# Exploring a nanobody interface with a bacterial TNT domain-containing protein

The target is a bacterial TNT domain-containing protein: MKLPVGTLVDRYGYPGGTFVSPVGTPYPMRALPPGSNQKPYTIYKVLKPIDNVAASKIMPWFGEIGLGIQYELPKSVKSYIEAEHLEEVKIGNVKN

Starting nanobody, numbered sequentially: QVQLVESGGGLVQAGGSLRLSCAASGITFSNSGMAWYRQDPGKQRALVARIDDKGITDYDDSVKGRFTISRDNAKNTVHLQMNSLKPEDTAVYYCNALDYDDIDQYWGQGTQVTVSS

Structure prediction before any mutation:
Amino acid sequence: MKLPVGTLVDRYGYPGGTFVSPVGTPYPMRALPPGSNQKPYTIYKVLKPIDNVAASKIMPWFGEIGLGIQYELPKSVKSYIEAEHLEEVKIGNVKN
Amino acid sequence: QVQLVESGGGLVQAGGSLRLSCAASGITFSNSGMAWYRQDPGKQRALVARIDDKGITDYDDSVKGRFTISRDNAKNTVHLQMNSLKPEDTAVYYCNALDYDDIDQYWGQGTQVTVSS
């Protein structure tokens, strides 16, 4: 699938990763390993379309319900920031 | 640098068995979830079996009772024992690791399993 311009996604973890979710996906629906919510949380905005994204429903795991959506990007978040396809949304900027 | 190397694939007759192995390096294996996925041509990878850091397992319904995932933290390996194989099990099988430290996933190169009738 394609992520269109203006899409907001988020991630617990670091920009070297390739997995993001729609912004605001409830934490239990992400079915992340224990302690993941203690890692950095970052919101990204799509500035240029991202093609070939694999979208899937998250299966229950780690005692969490899952059922959220995860997007696997063809390249890391960091690579897309460098190519100006993604931009980090600063926490203070989300409400402007 | 994370490296996952699968082995143990091959050609086997229906009803036979194979044991897949995956050797992991460059991750904290004891703080990782491990999985086997399969990929059919033109499709996304589909989960076959997974095992978390505590040894808790989960299986796709189509393989329950036939496949067993296991891990050896001393050798940094994960295995898939595939019994009662069917032609429908024919696919490329990929080792996958979810590293809890960076919350990212890594893939092996895949190993072909072919089940003839």

All structures and binding effects described here are computed predictions, not measurements.

## Trial 1: D101Y

D101Y leaves predicted affinity essentially unchanged. In the binder's CDR3 loop, residue 101 hydrogen-bonds to target K39 through its backbone, before and after the replacement. Tyrosine adds packing against target Y14 without evident benefit, so the starting nanobody remains the working design.

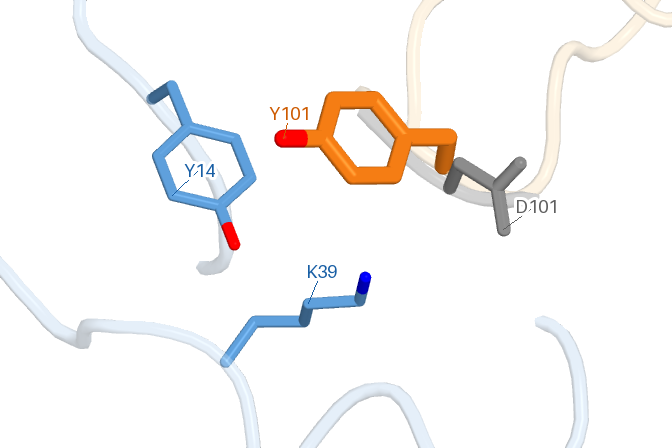
D101Y beside target Y14 and K39, with the old side chain gray, the new one orange and target residues blue. Dashes in these pictures mark polar contacts in a single prediction; the text follows the consensus of the predictions, so the two can differ.

## Trial 2: L98M+Q105W

With L98M+Q105W, computed binding goes down sharply. In the working design's CDR3, L98 rests against target P33 and F62, and Q105 against target F19. The variant cannot be placed reliably on the target. Flexible methionine or bulky tryptophan may fit poorly, and neither is kept.

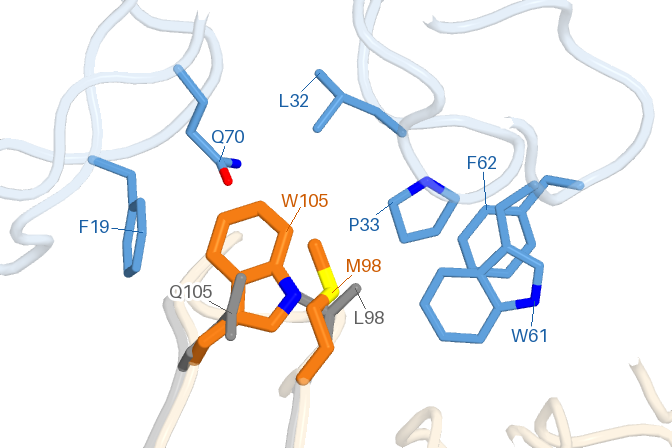
L98M+Q105W near target F19, P33, W61 and F62.

## Trial 3: R50V+Q105F

R50V+Q105F gives a much poorer predicted binder and is dropped. R50, in CDR2, lies against target W61 and hydrogen-bonds to the backbone of target P60. Valine's side chain cannot make that bond, but phenylalanine could also disturb the contact with target F19. No dependable binding geometry emerges to distinguish these explanations.

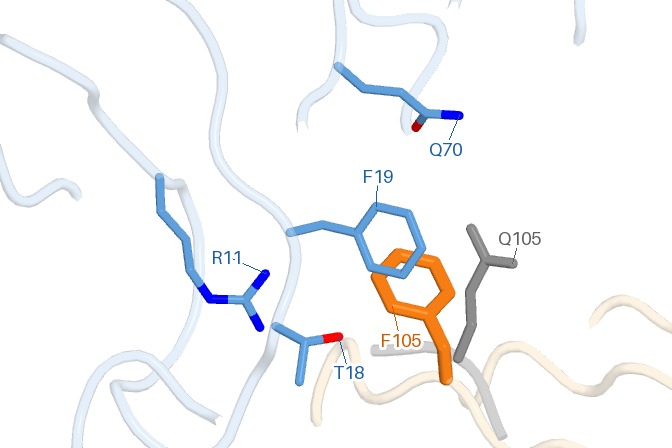
Q105F overlaid on the working design's pose, near target R11, T18, F19 and Q70.

## Trial 4: D58G+I103L

Predicted affinity is lower with D58G+I103L, so the working design stands. CDR2 residue D58 only grazes target M59, whereas CDR3 residue I103 nestles against target Y12, S36 and K39. Leucine's different branching may suit that space less well, or glycine may loosen CDR2, but the variant's contacts are uncertain.

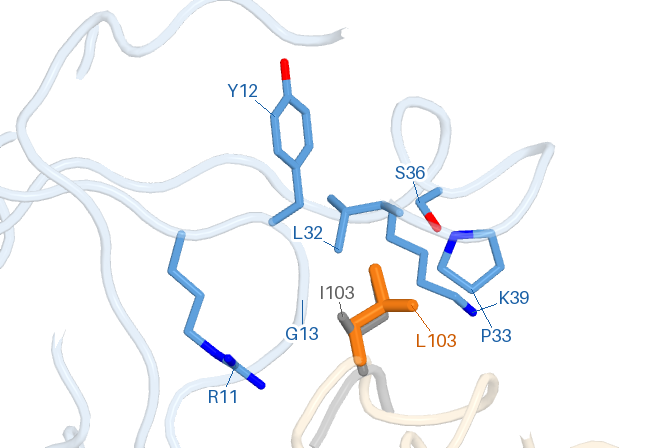
I103L among target R11, Y12, S36 and K39.

## Trial 5: D52L+D101I

D52L+D101I is expected to reduce affinity greatly and is set aside. Beforehand, D52 in CDR2 touches target W61, and the binder's D101 backbone bonds to target K39. Both replacements trade a charge for a hydrophobic group, but without a trustworthy model of the complex, the loss is unexplained.

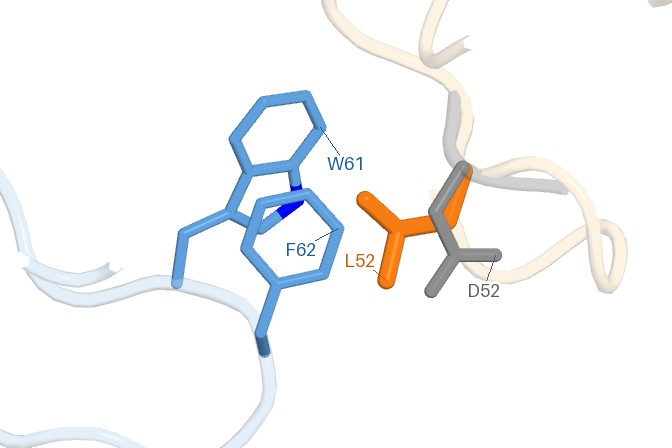
D52L superimposed on the working design's pose, beside target W61 and F62.

## Trial 6: D104E

Computed binding goes down with D104E, which is not kept. CDR3 residue D104 sits against target G17 and hydrogen-bonds to target T18, including its backbone. Glutamate keeps the charge but adds a methylene group. Although its placement is uncertain, the result suggests that this polar site is sensitive to side-chain length.

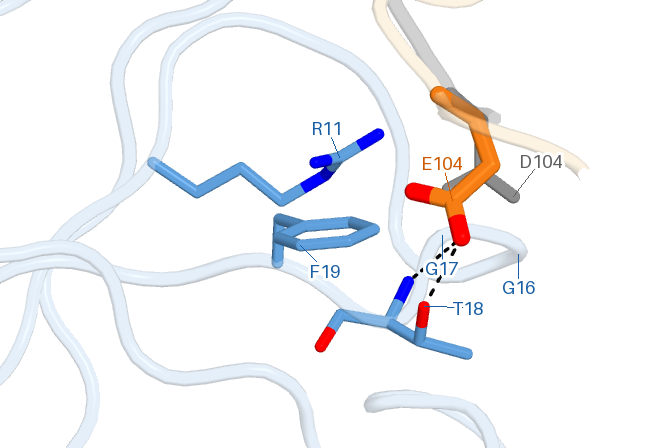
D104E near target G16, G17, T18 and F19.

## Trial 7: I103V+D104N

Predicted affinity is much higher with I103V+D104N, which becomes the working design. Binder V103 retains isoleucine's backbone hydrogen bond to target R11 and its packing against target S36 and K39, while exchanging target Y12 for G13 and L32. Binder N104 preserves the contacts with target G17 and T18.

The smaller valine may settle in more comfortably, while asparagine keeps aspartate's reach without the cost of partly burying a charge. Because they arrive together, neither can be credited alone.

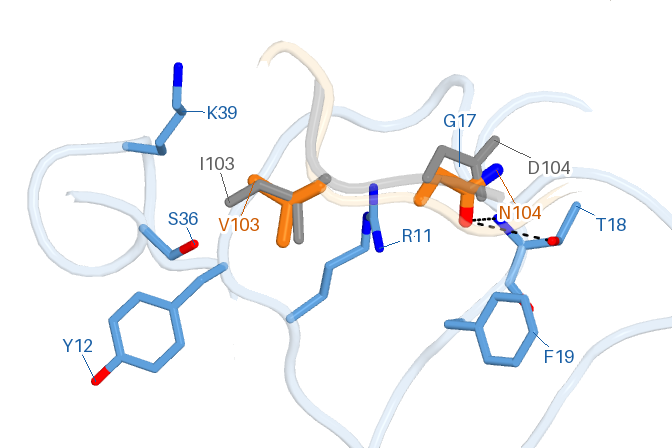
I103V+D104N among target R11, G17, T18, S36 and K39.

## Trial 8: N31L

N31L is expected to enhance affinity and joins the working design. Neither asparagine nor leucine at this CDR1 position touches the target consistently, so the contacts do not explain the gain.

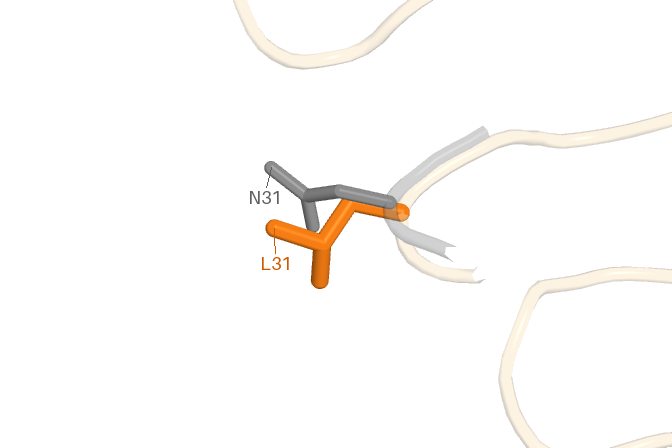
N31L, with no target residue near enough to be drawn.

## Trial 9: D101V+D102E

Computed binding goes up with D101V+D102E, and both replacements are carried forward. The CDR3 backbone still hydrogen-bonds to target K39 from position 101 and to target R11 from position 102. Removing a negative charge or altering the loop's preferred shape might help, but the unchanged contacts identify neither a cause nor the replacement responsible.

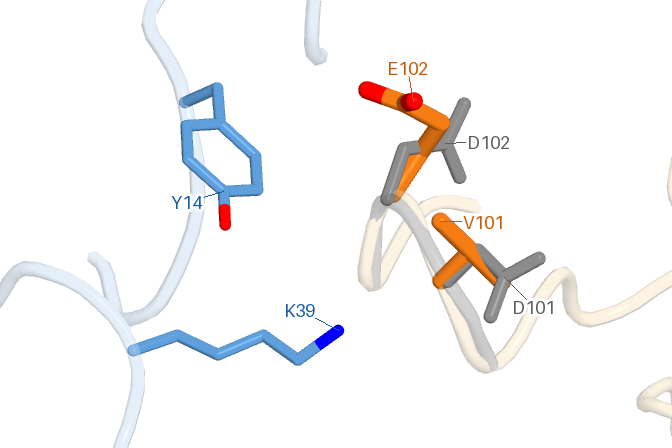
D101V+D102E beside target Y14 and K39.

## Trial 10: G33I+R50L

G33I+R50L makes a far poorer predicted binder, with no reliable placement, and is discarded. G33 in CDR1 lies at the edge of target W61, where isoleucine could cause crowding. Leucine, meanwhile, lacks the polar tip that lets binder R50 bond to the backbone of target P60.

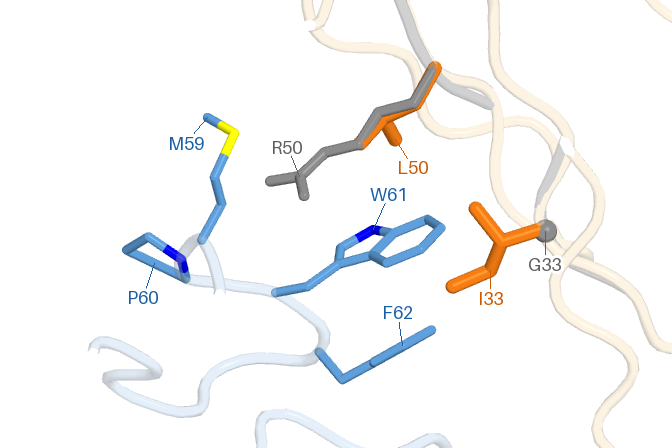
G33I+R50L overlaid on the working design's pose, near target M59, P60, W61 and F62.

## Trial 11: Y100S

Predicted affinity is far lower with Y100S, so tyrosine stays. In CDR3, Y100 packs against target P33 and F62 and makes a backbone hydrogen bond to target K39. Of these partners, serine keeps only P33, while adding a bond to the backbone of target P34.

The effects spread. Binder D52 and D53 gain contacts with target F62 and P34, respectively, but framework L47 leaves target M59, and binder N104 loses hydrogen bonds to target T18 and the F19 backbone. The aromatic ring therefore seems to help seat the wider interface.

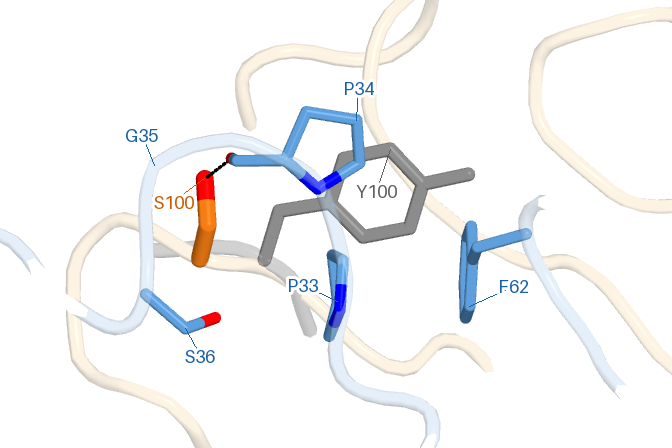
Y100S near target P33, P34 and F62.

## Trial 12: Y100M+V103Q

Y100M+V103Q sends computed binding steeply down and is not adopted. Methionine removes the ring lying against target P33 and F62, while glutamine puts a longer, polar group where valine meets target G13 and L32. Either could spoil the fit, though the new contacts cannot be established.

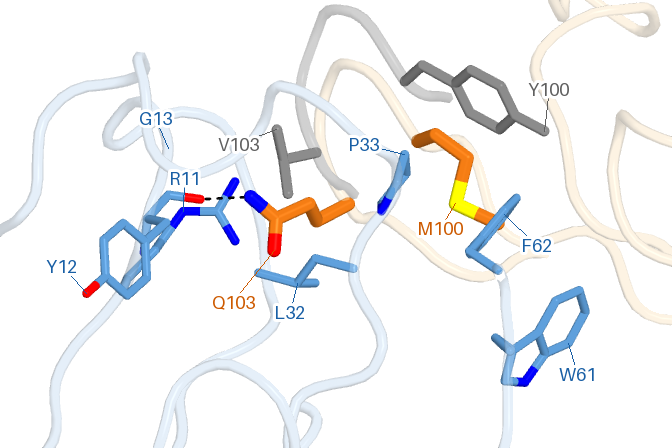
Y100M+V103Q among target G13, L32, P33 and F62.

## Trial 13: R50Q+V103Q

R50Q+V103Q is expected to reduce affinity substantially, leaving the working design unchanged. At binder position 50, glutamine can donate hydrogen bonds but may not reach target P60. At 103, it may crowd the space beside target L32. With the complex poorly defined, both remain conjectures.

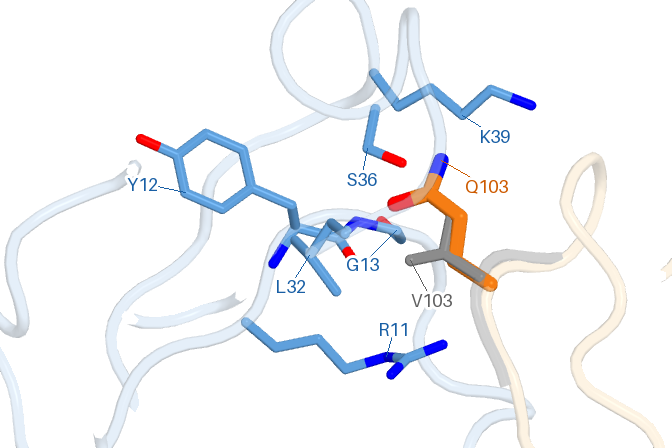
V103Q laid onto the working design's pose, near target G13, L32, S36 and K39.

## Trial 14: E102Q

Computed binding holds roughly steady with E102Q, and glutamate is retained. Both residues hydrogen-bond to target R11 through their backbone, which probably explains why the side-chain charge matters little.

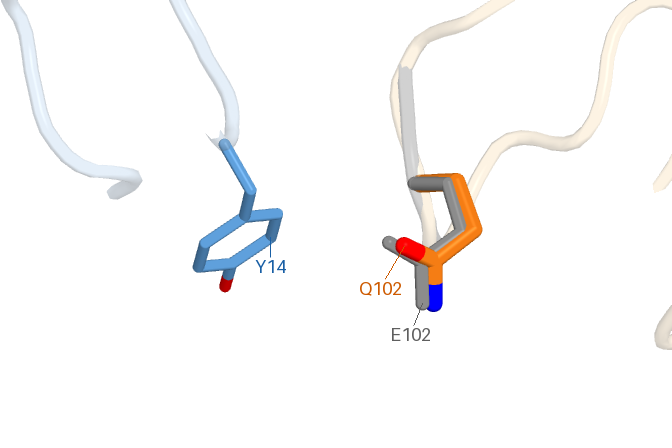
E102Q beside target Y14.

## Trial 15: L98M+N104L

L98M+N104L yields much lower predicted affinity and is dropped. In the working design, L98 contacts target P33, W61 and F62, while N104 hydrogen-bonds to target T18 and F19. Leucine at 104 offers no side-chain hydrogen bonds, a plausible cost. However, the variant's orientation is unresolved, and L98M, also present in trial 2, may contribute.

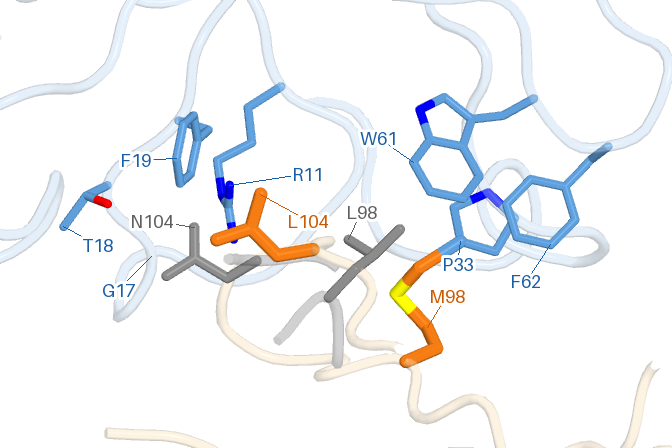
L98M+N104L near target T18, F19, P33, W61 and F62.

## Trial 16: R50H

The R50H variant is a far poorer predicted binder, so arginine remains. Histidine is probably too short to both lie along target W61 and reach the backbone of target P60. No convincing bound arrangement is found, but this single replacement shows that position 50 matters to the prediction by itself.

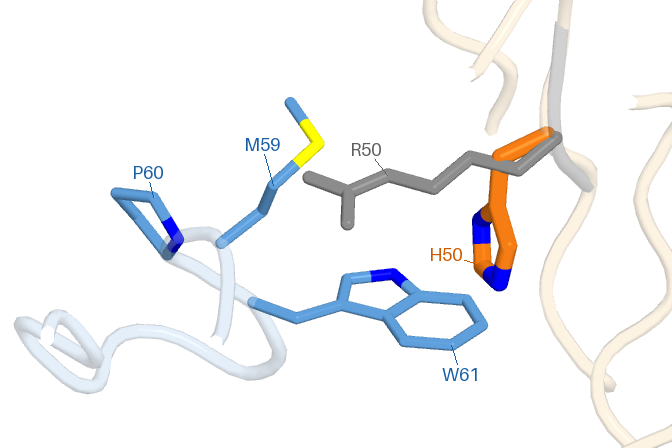
R50H superimposed on the working design's pose, beside target M59, P60 and W61.

## Trial 17: D52Y+Y100N

With D52Y+Y100N, computed binding goes down markedly, and neither replacement is kept. Binder D52 only brushes target W61 in the working design, whereas Y100 leans on target P33 and F62. Losing that ring is a likely cause, given Y100S, but the new contacts are uncertain and added bulk at 52 could also interfere.

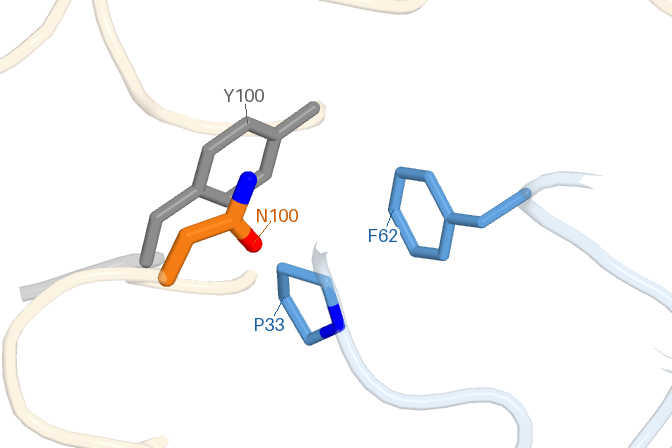
Y100N overlaid on the working design's pose, near target P33 and F62.

## The final design: N31L+D101V+D102E+I103V+D104N

The best design overall combines the replacements from trials 7, 8 and 9. Its predicted affinity is much higher than the starting nanobody's, and its interface is modelled with confidence.

Final sequence: QVQLVESGGGLVQAGGSLRLSCAASGITFSLSGMAWYRQDPGKQRALVARIDDKGITDYDDSVKGRFTISRDNAKNTVHLQMNSLKPEDTAVYYCNALDYVEVNQYWGQGTQVTVSS

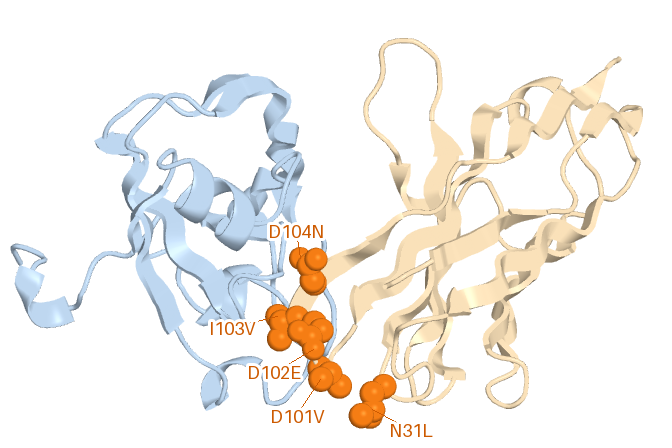
The final complex, with the target pale blue, the binder pale orange and side chains that differ from the start as orange spheres.

## What this target wants from a binder

The predictions favor an interface carried mainly by CDR3. Hydrophobic L98 and aromatic Y100 cover target P33 and F62. A compact hydrophobic residue at binder position 103 works well together with a short, neutral polar residue at 104, with valine beside target L32 and asparagine bonding to target T18 and F19. Binder positions 101 and 102 bond through their backbones and appear more tolerant.

Outside CDR3, the models favor arginine at 50, reaching target P60 and W61, and leucine at 31 for reasons that remain unclear. Framework residues Q44, L47 and W107 contact target A55, M59 and E72, respectively, though no trial varies them.

The predictions argue most directly against shortening binder R50, removing the ring of Y100 or lengthening residue 104. Methionine at 98, glutamine at 103, leucine at 104 and aromatics in place of Q105, which meets target F19 and Q70, also look unfavorable, although that evidence comes only from paired replacements.